The target was a bacterial ferredoxin, a member of the family of small iron-sulfur proteins that carry electrons. Its binding site spanned short helices and the neighbouring cysteine-bearing loops, where hydrophobic side chains lay beside a few charged ones.

The target sequence: MAKGKSVIHVIDTHWCKGCGICVHFCPKQVLELDKSGKARAVRPEDCIACKLCELRCPDLAIQIQEIQEGENDSKR

The starting design, a helical minibinder of 77 residues: SEEEMAMAYMDLHMLELRELALRIRRMDGERGRRAMRILSRAQNLFYMFYFDPSVNPFEIVREVYYLIRELRRIVLQ

Predicted structure:
């Protein structure tokens, strides 16, 4: 019931520097730094798709992709 | 508030920086290395803006503006 939107957190570990900005700004504590020091979505079901993590990542390492019915790019 | 206004300017800076960074990541040679160094300086200012309460936020906004202008000169020449 308190579930957020269906989203995918695309995190490019090559560009992610582990600064913690996305963790800091996530209002639902969806993100944490993993043992390698890179951002990871640990509670993606709580995400409200606010996109602050995407907007404020200086390294452009994280992107929010909303999942919508009938939109499936796996065909390619 | 002034904090909200500074954040809004930094959010706008990030949108422009995003477009430049995508181009810079495809650049080679000395021009690409110089652009990457300036990009890194701008990225560090974002870290300071978000995490260092002692900095003047509008001074950071101004500095990032000038770094973005410098990046544009390199990327668009």
């Amino acid at each position: 019931m308190a579930k957020g939107k269906s989203v995918i957190h695309v995190i490019d570990t090559h560009w992610c520097k582990g600064c913690g900005i996305c963790v800091h700004f996530c209002p639902k504590q969806v993100l944490e730094l993993d043992k390698s020091g890179k951002a990871r979505a640990v509670r993606p079901e709580d995400c409200i798709a606010c996109k602050l993590c995407e907007l404020r990542c200086p390294d452009l390492a994280i992107q929010i992709q909303e999942i919508q019915e009938g939109e499936n790019d796996s065909k390619r | 508030s002034e904090e909200e206004m500074a954040m809004a300017y930094m959010d706008l800076h990030m949108l422009e920086l995003r477009e430049l960074a995508l181009r810079i990541r495809r650049m080679d040679g000395e021009r690409g290395r110089r652009a990457m160094r300036i990009l890194s300086r701008a990225q560090n200012l974002f870290y300071m803006f978000y995490f260092d309460p002692s900095v003047n936020p509008f001074e950071i906004v101004r500095e990032v503006y000038y770094l973005i202008r410098e990046l544009r000169r390199i990327v668009l020449q």

All structures and binding effects here were model predictions, and experiments might show something different.

The binder's first helix lay along the target stretch from L55 to L60, reaching F25 at one end and W15 at the other. Its second helix covered target C19, I21, H24 and P58. Each candidate was made by substituting binder residues in the current lead, initially the starting design, and was compared with that lead.

The first candidate was R18L/F51Y. In the binder's first helix, R18 had rested against target L60, and in the second, F51 had touched target I21 and H24. Set against the target, the variant showed a predicted loss in affinity. It could not be placed reliably, so its contacts were unknown. Removing a charge or bringing a hydroxyl to a largely nonpolar patch could each have been responsible.

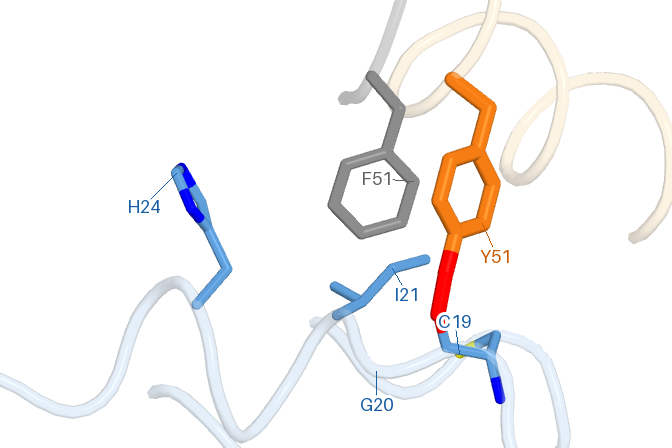
F51Y is shown near target C19, G20, I21 and H24, with the old side chain in gray, the new in orange and target residues in blue. Only one of the repeated predictions is pictured each time, with dashes for its possible hydrogen bonds; the text counts only contacts that most of the models share.

E59R reversed a charge in the binder's third helix, where the glutamate had no lasting contact with the target. With E59R applied, predicted binding was maintained, and the lead stayed as it was. The arginine found no partner either, which suggested that this position lay outside the interface.

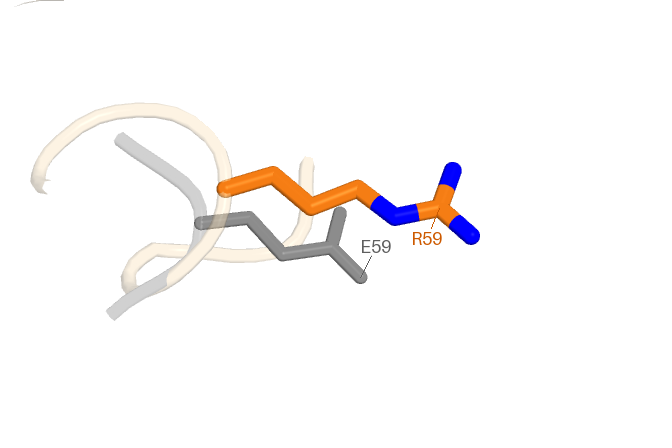
E59R is shown with no target residue close enough to draw.

M14L/Y50E altered both contact helices. Binder M14 had lain against target C57 and P58, and binder Y50 against target I21, F25 and R56. In modelled binding, the variant was severely impaired, and no dependable complex emerged. Replacing an aromatic ring with a carboxylate beside hydrophobic residues was probably costly, although branched leucine may also have fitted less well than flexible methionine.

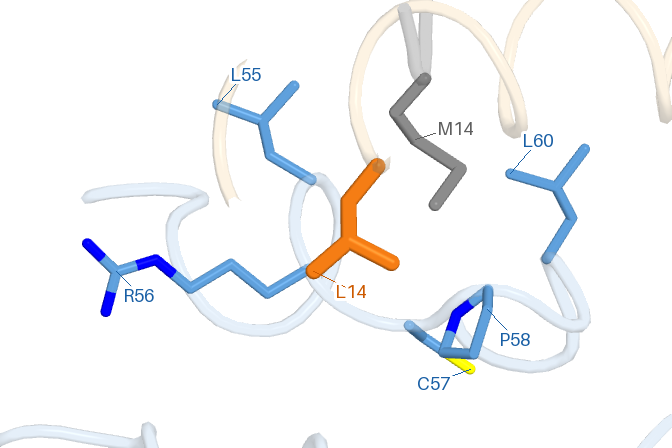
M14L is shown beside target L55, R56, C57, P58 and L60.

R25V replaced a first-helix arginine that had leaned on target W15 and L60 and hydrogen-bonded to the backbone of target D59. The model suggested that R25V hindered recognition of the target, and it left the binder's position uncertain. Valine has neither the reach nor the hydrogen-bond donors of arginine, which likely explained the loss.

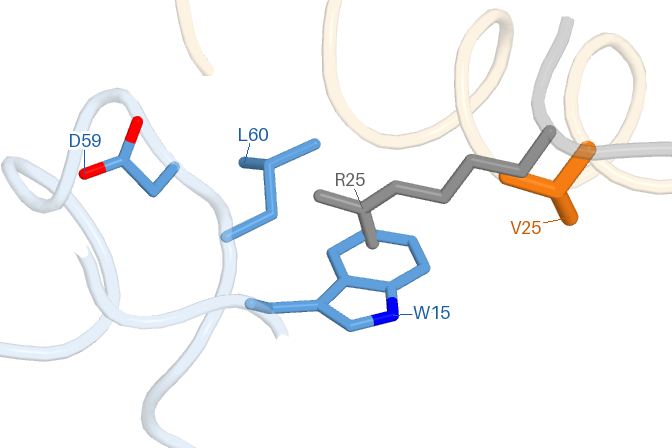
R25V is shown with target W15, D59 and L60.

M7E/R25M exchanged the same arginine for methionine and put a glutamate in place of binder M7, which had touched target F25 and R56. The variant was predicted to be a worse binder than the current lead. Its contacts could not be resolved. Methionine offered length but could not donate the hydrogen bond, while glutamate may have suited the ring of target F25 poorly.

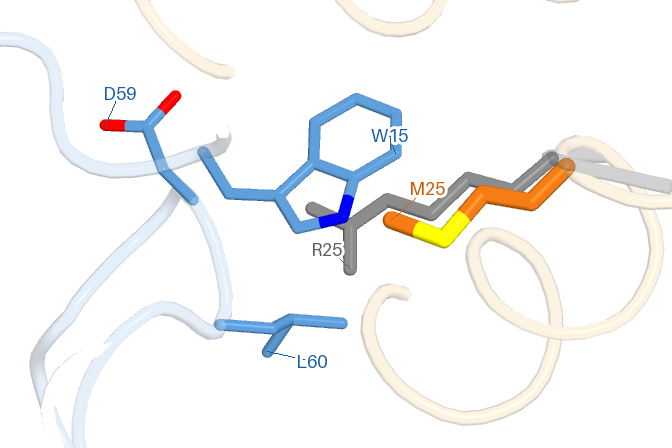
R25M, overlaid on the earlier design's pose, is shown with target W15, D59 and L60.

L15Y enlarged a first-helix residue that had rested on target L55. Assessed against the target, the variant gave essentially no change in computed affinity and was not kept. The tyrosine made no persistent contact, so the original leucine contact seemed to contribute little.

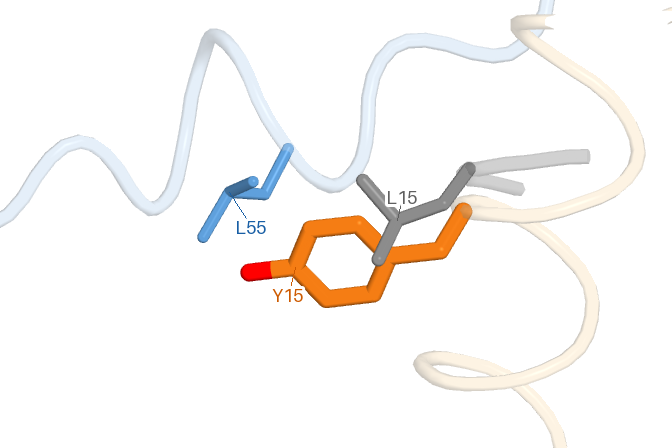
L15Y is shown next to target L55.

R25D/Y47N placed an acid where the binder's arginine had met target W15, D59 and L60. It also shortened Y47 of the second helix, which had covered target C19, I21 and P58 and hydrogen-bonded to D59. With both applied, binding was expected to be sharply reduced, and the model settled on no clear arrangement. Aspartate may have been repelled by target D59, and asparagine could hardly replace the surface of a ring.

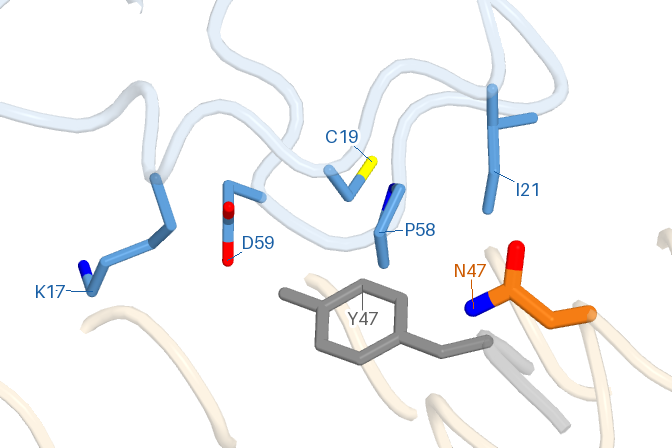
Y47N is shown among target K17, C19, I21, P58 and D59.

L17F/R18K changed adjacent residues of the first helix. L17 had lacked a steady partner, while R18 had touched target L60. In predicted binding the variant was improved, and it became the current lead. Binder F17 now lay against target P58 and L60. Binder K18 kept the L60 contact and formed both a salt bridge with target E54 and a hydrogen bond to its backbone, while binder M14 gained contact with target L55. The added ring surface, the polar bonds or both could have produced the gain.

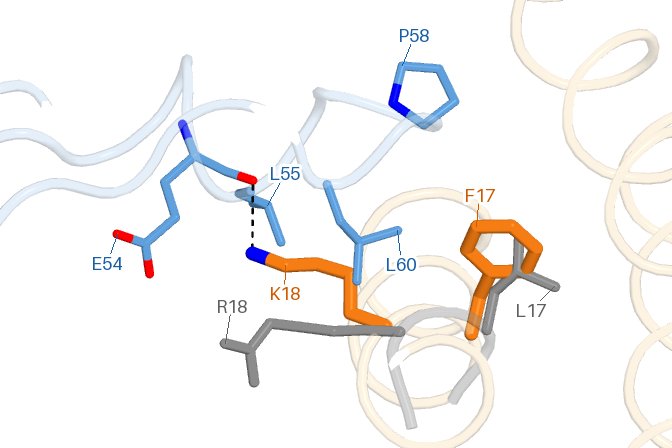
L17F and R18K are shown with target E54, L55, P58 and L60.

L22Q put an amide at a first-helix position where leucine had touched target L60. The model suggested that it did not appreciably affect recognition, and the leucine was retained. Glutamine still reached L60, so its methylene groups apparently sufficed for this contact.

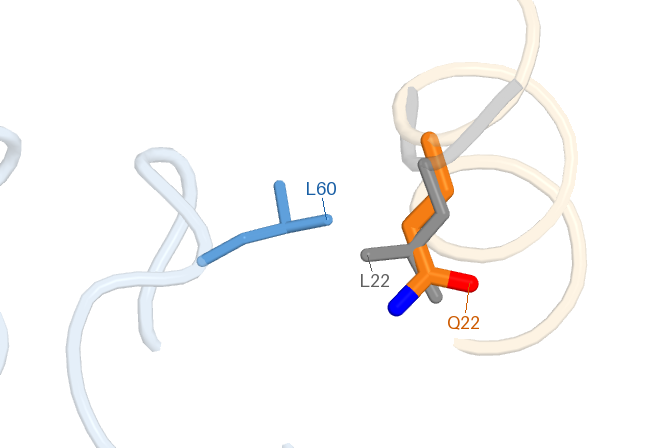
L22Q is shown beside target L60.

D11E/K18M altered two charged residues of the first helix. D11 had touched target L55 and formed a salt bridge with R56, and binder K18 had engaged target E54 and L60. The variant was computed to be a far worse binder than the current lead, with no trustworthy bound structure. The longer acid may have misaligned its salt bridge, and methionine could not supply lysine's polar bonds, but the two effects could not be separated.

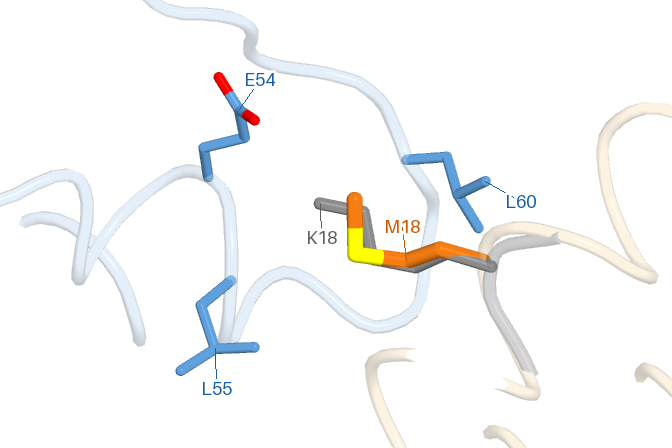
K18M, overlaid on the earlier design's pose, is shown with target E54, L55 and L60.

D11P changed only the aspartate that had met target L55 and R56. Against the target, this variant showed a large predicted loss in affinity and could not be positioned with confidence. Proline removed the charge that paired with R56, but it also tends to disrupt helices, so the salt bridge may not have accounted for the whole loss.

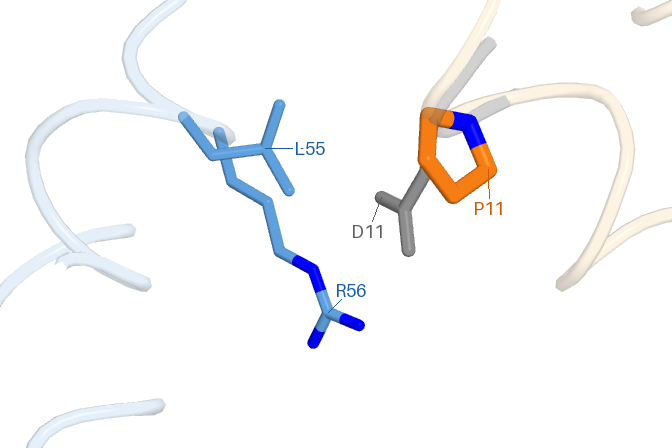
D11P, overlaid on the earlier design's pose, is shown with target L55 and R56.

E4H/L15V also lay in the first helix, where E4 had made no regular contact and L15 had touched target L55. With the pair applied, predicted binding was enhanced, and the candidate became the current lead. Binder H4 remained without a partner, V15 only grazed target L55, and binder K18 lost its salt bridge with target E54. These contacts did not explain the gain, though they suggested that this bridge was dispensable.

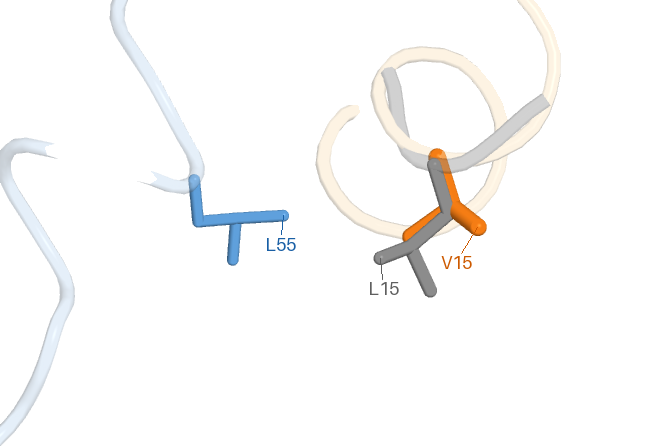
L15V is shown next to target L55.

E30S removed a charge from the binder's second helix, at a position with no stable target contact. In modelled binding the variant was about unchanged, and it was not carried forward. Serine likewise engaged nothing on the target, presumably because the position lay too far away.

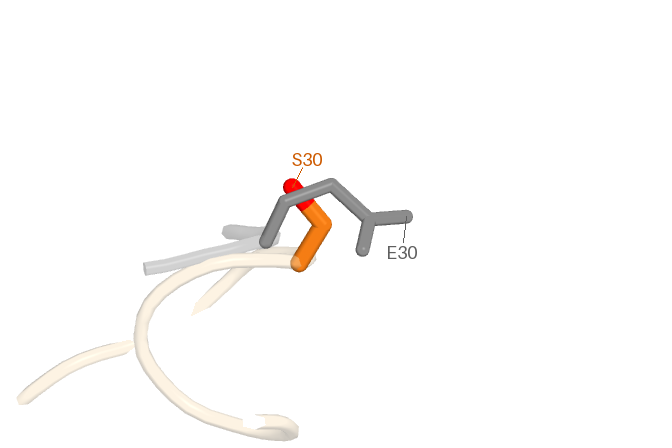
E30S is shown without target residues, none being near enough to draw.

F51L replaced the second-helix ring that, in the current lead, touched target C19, G20, I21 and H24. The model suggested that F51L greatly enhanced recognition, and this candidate took over as lead. Leucine kept the contacts with target C19, I21 and H24. Elsewhere, binder M14 gained contact with target C57, and binder Y47 lost contact with target I21. A smaller aliphatic side chain may have fitted this patch better than a ring, letting the helices settle more favorably.

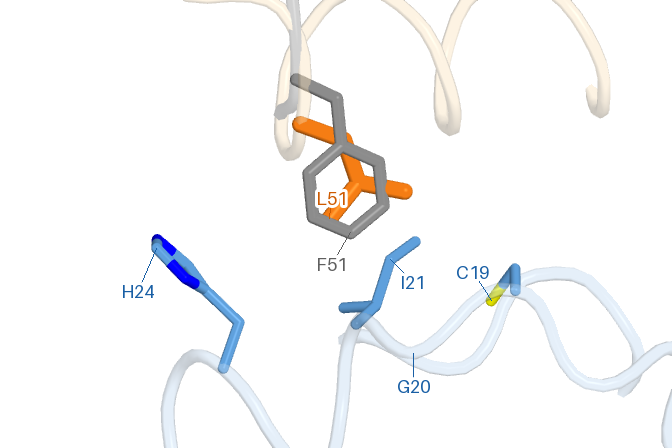
F51L is shown with target C19, G20, I21 and H24.

V15Y/K18W introduced two aromatic residues into the first helix. V15 had just brushed target L55, while K18 had touched target L60 and hydrogen-bonded to the backbone of E54. The variant was predicted to be a far worse binder than the current lead. Binder Y15 rested on target L55, and W18 touched target E54, L60 and Q63 while hydrogen-bonding to the backbones of E54 and L55. Binder Y47 also came against target D59, but M14 lost target C57 and P58. The added bulk probably lifted this methionine from its seat. Since tyrosine at binder position 15 had been tolerated in an earlier lead, tryptophan was the likelier cause, though it was not tested alone.

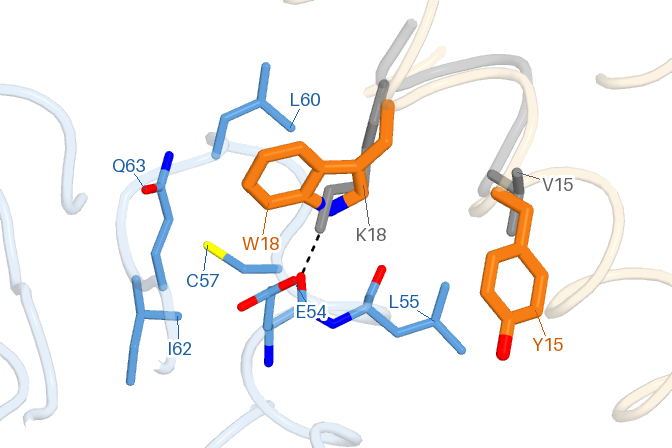
V15Y and K18W are shown with target E54, L55, C57, L60, I62 and Q63.

M7L/M14W replaced two binder methionines. M7 had touched target F25 and R56, and M14 had nestled against target L55, R56, C57 and P58. Evaluated against the target, the variant gave a large loss in computed affinity and no reliable placement. Tryptophan was plausibly too bulky for so enclosed a position, although the leucine may have contributed.

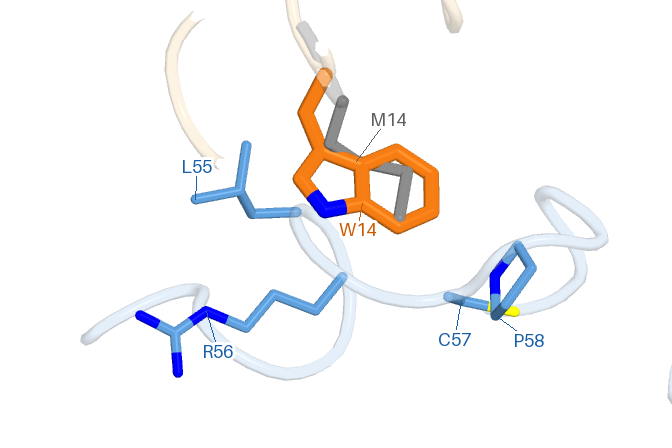
M14W is shown beside target L55, R56, C57 and P58.

The best design overall carried E4H/L15V/L17F/R18K/F51L. It was predicted to bind far better than the starting design, and its interface was modelled with confidence.

Its sequence: SEEHMAMAYMDLHMVEFKELALRIRRMDGERGRRAMRILSRAQNLFYMFYLDPSVNPFEIVREVYYLIRELRRIVLQ

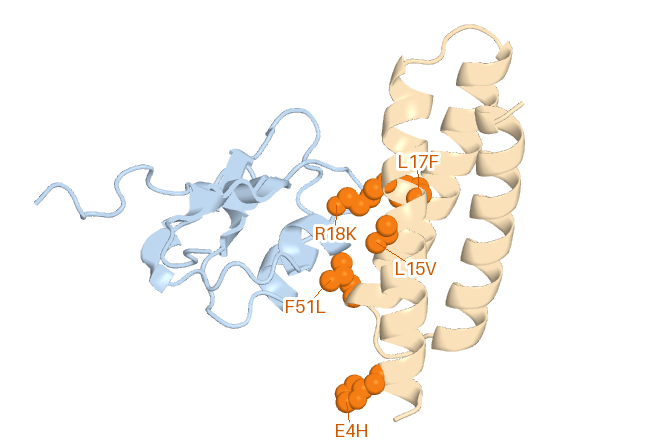
The final complex is shown with the target in pale blue, the binder in pale orange and the side chains that differ from the start as orange spheres.

The predictions favored a binder that surrounded target P58 with nonpolar surface, supplied by M14, F17, F46 and Y47. Binder M7 and Y50 covered target F25 and R56, and binder A21 and L22 met target L60. The clearest preference was for leucine over phenylalanine at binder position 51, facing target C19, I21 and H24. Around this core, the favored polar groups were an aspartate at 11 paired with target R56, an arginine at 25 reaching the backbone of target D59, and a lysine at 18 reaching that of target E54. Binder Q43 and Y47 added hydrogen bonds to target D59.

The predictions disfavored proline at binder position 11 and every candidate that gave up R25. On the weaker evidence of paired substitutions, they also argued against replacing M7 or M14, putting hydrophobic residues at 18, and trading Y47 or Y50 for smaller polar side chains. Binder positions 15, 22, 30 and 59 each tolerated a change, whereas extra contacts at the rim brought no predicted benefit when M14 lost part of its hold on the centre.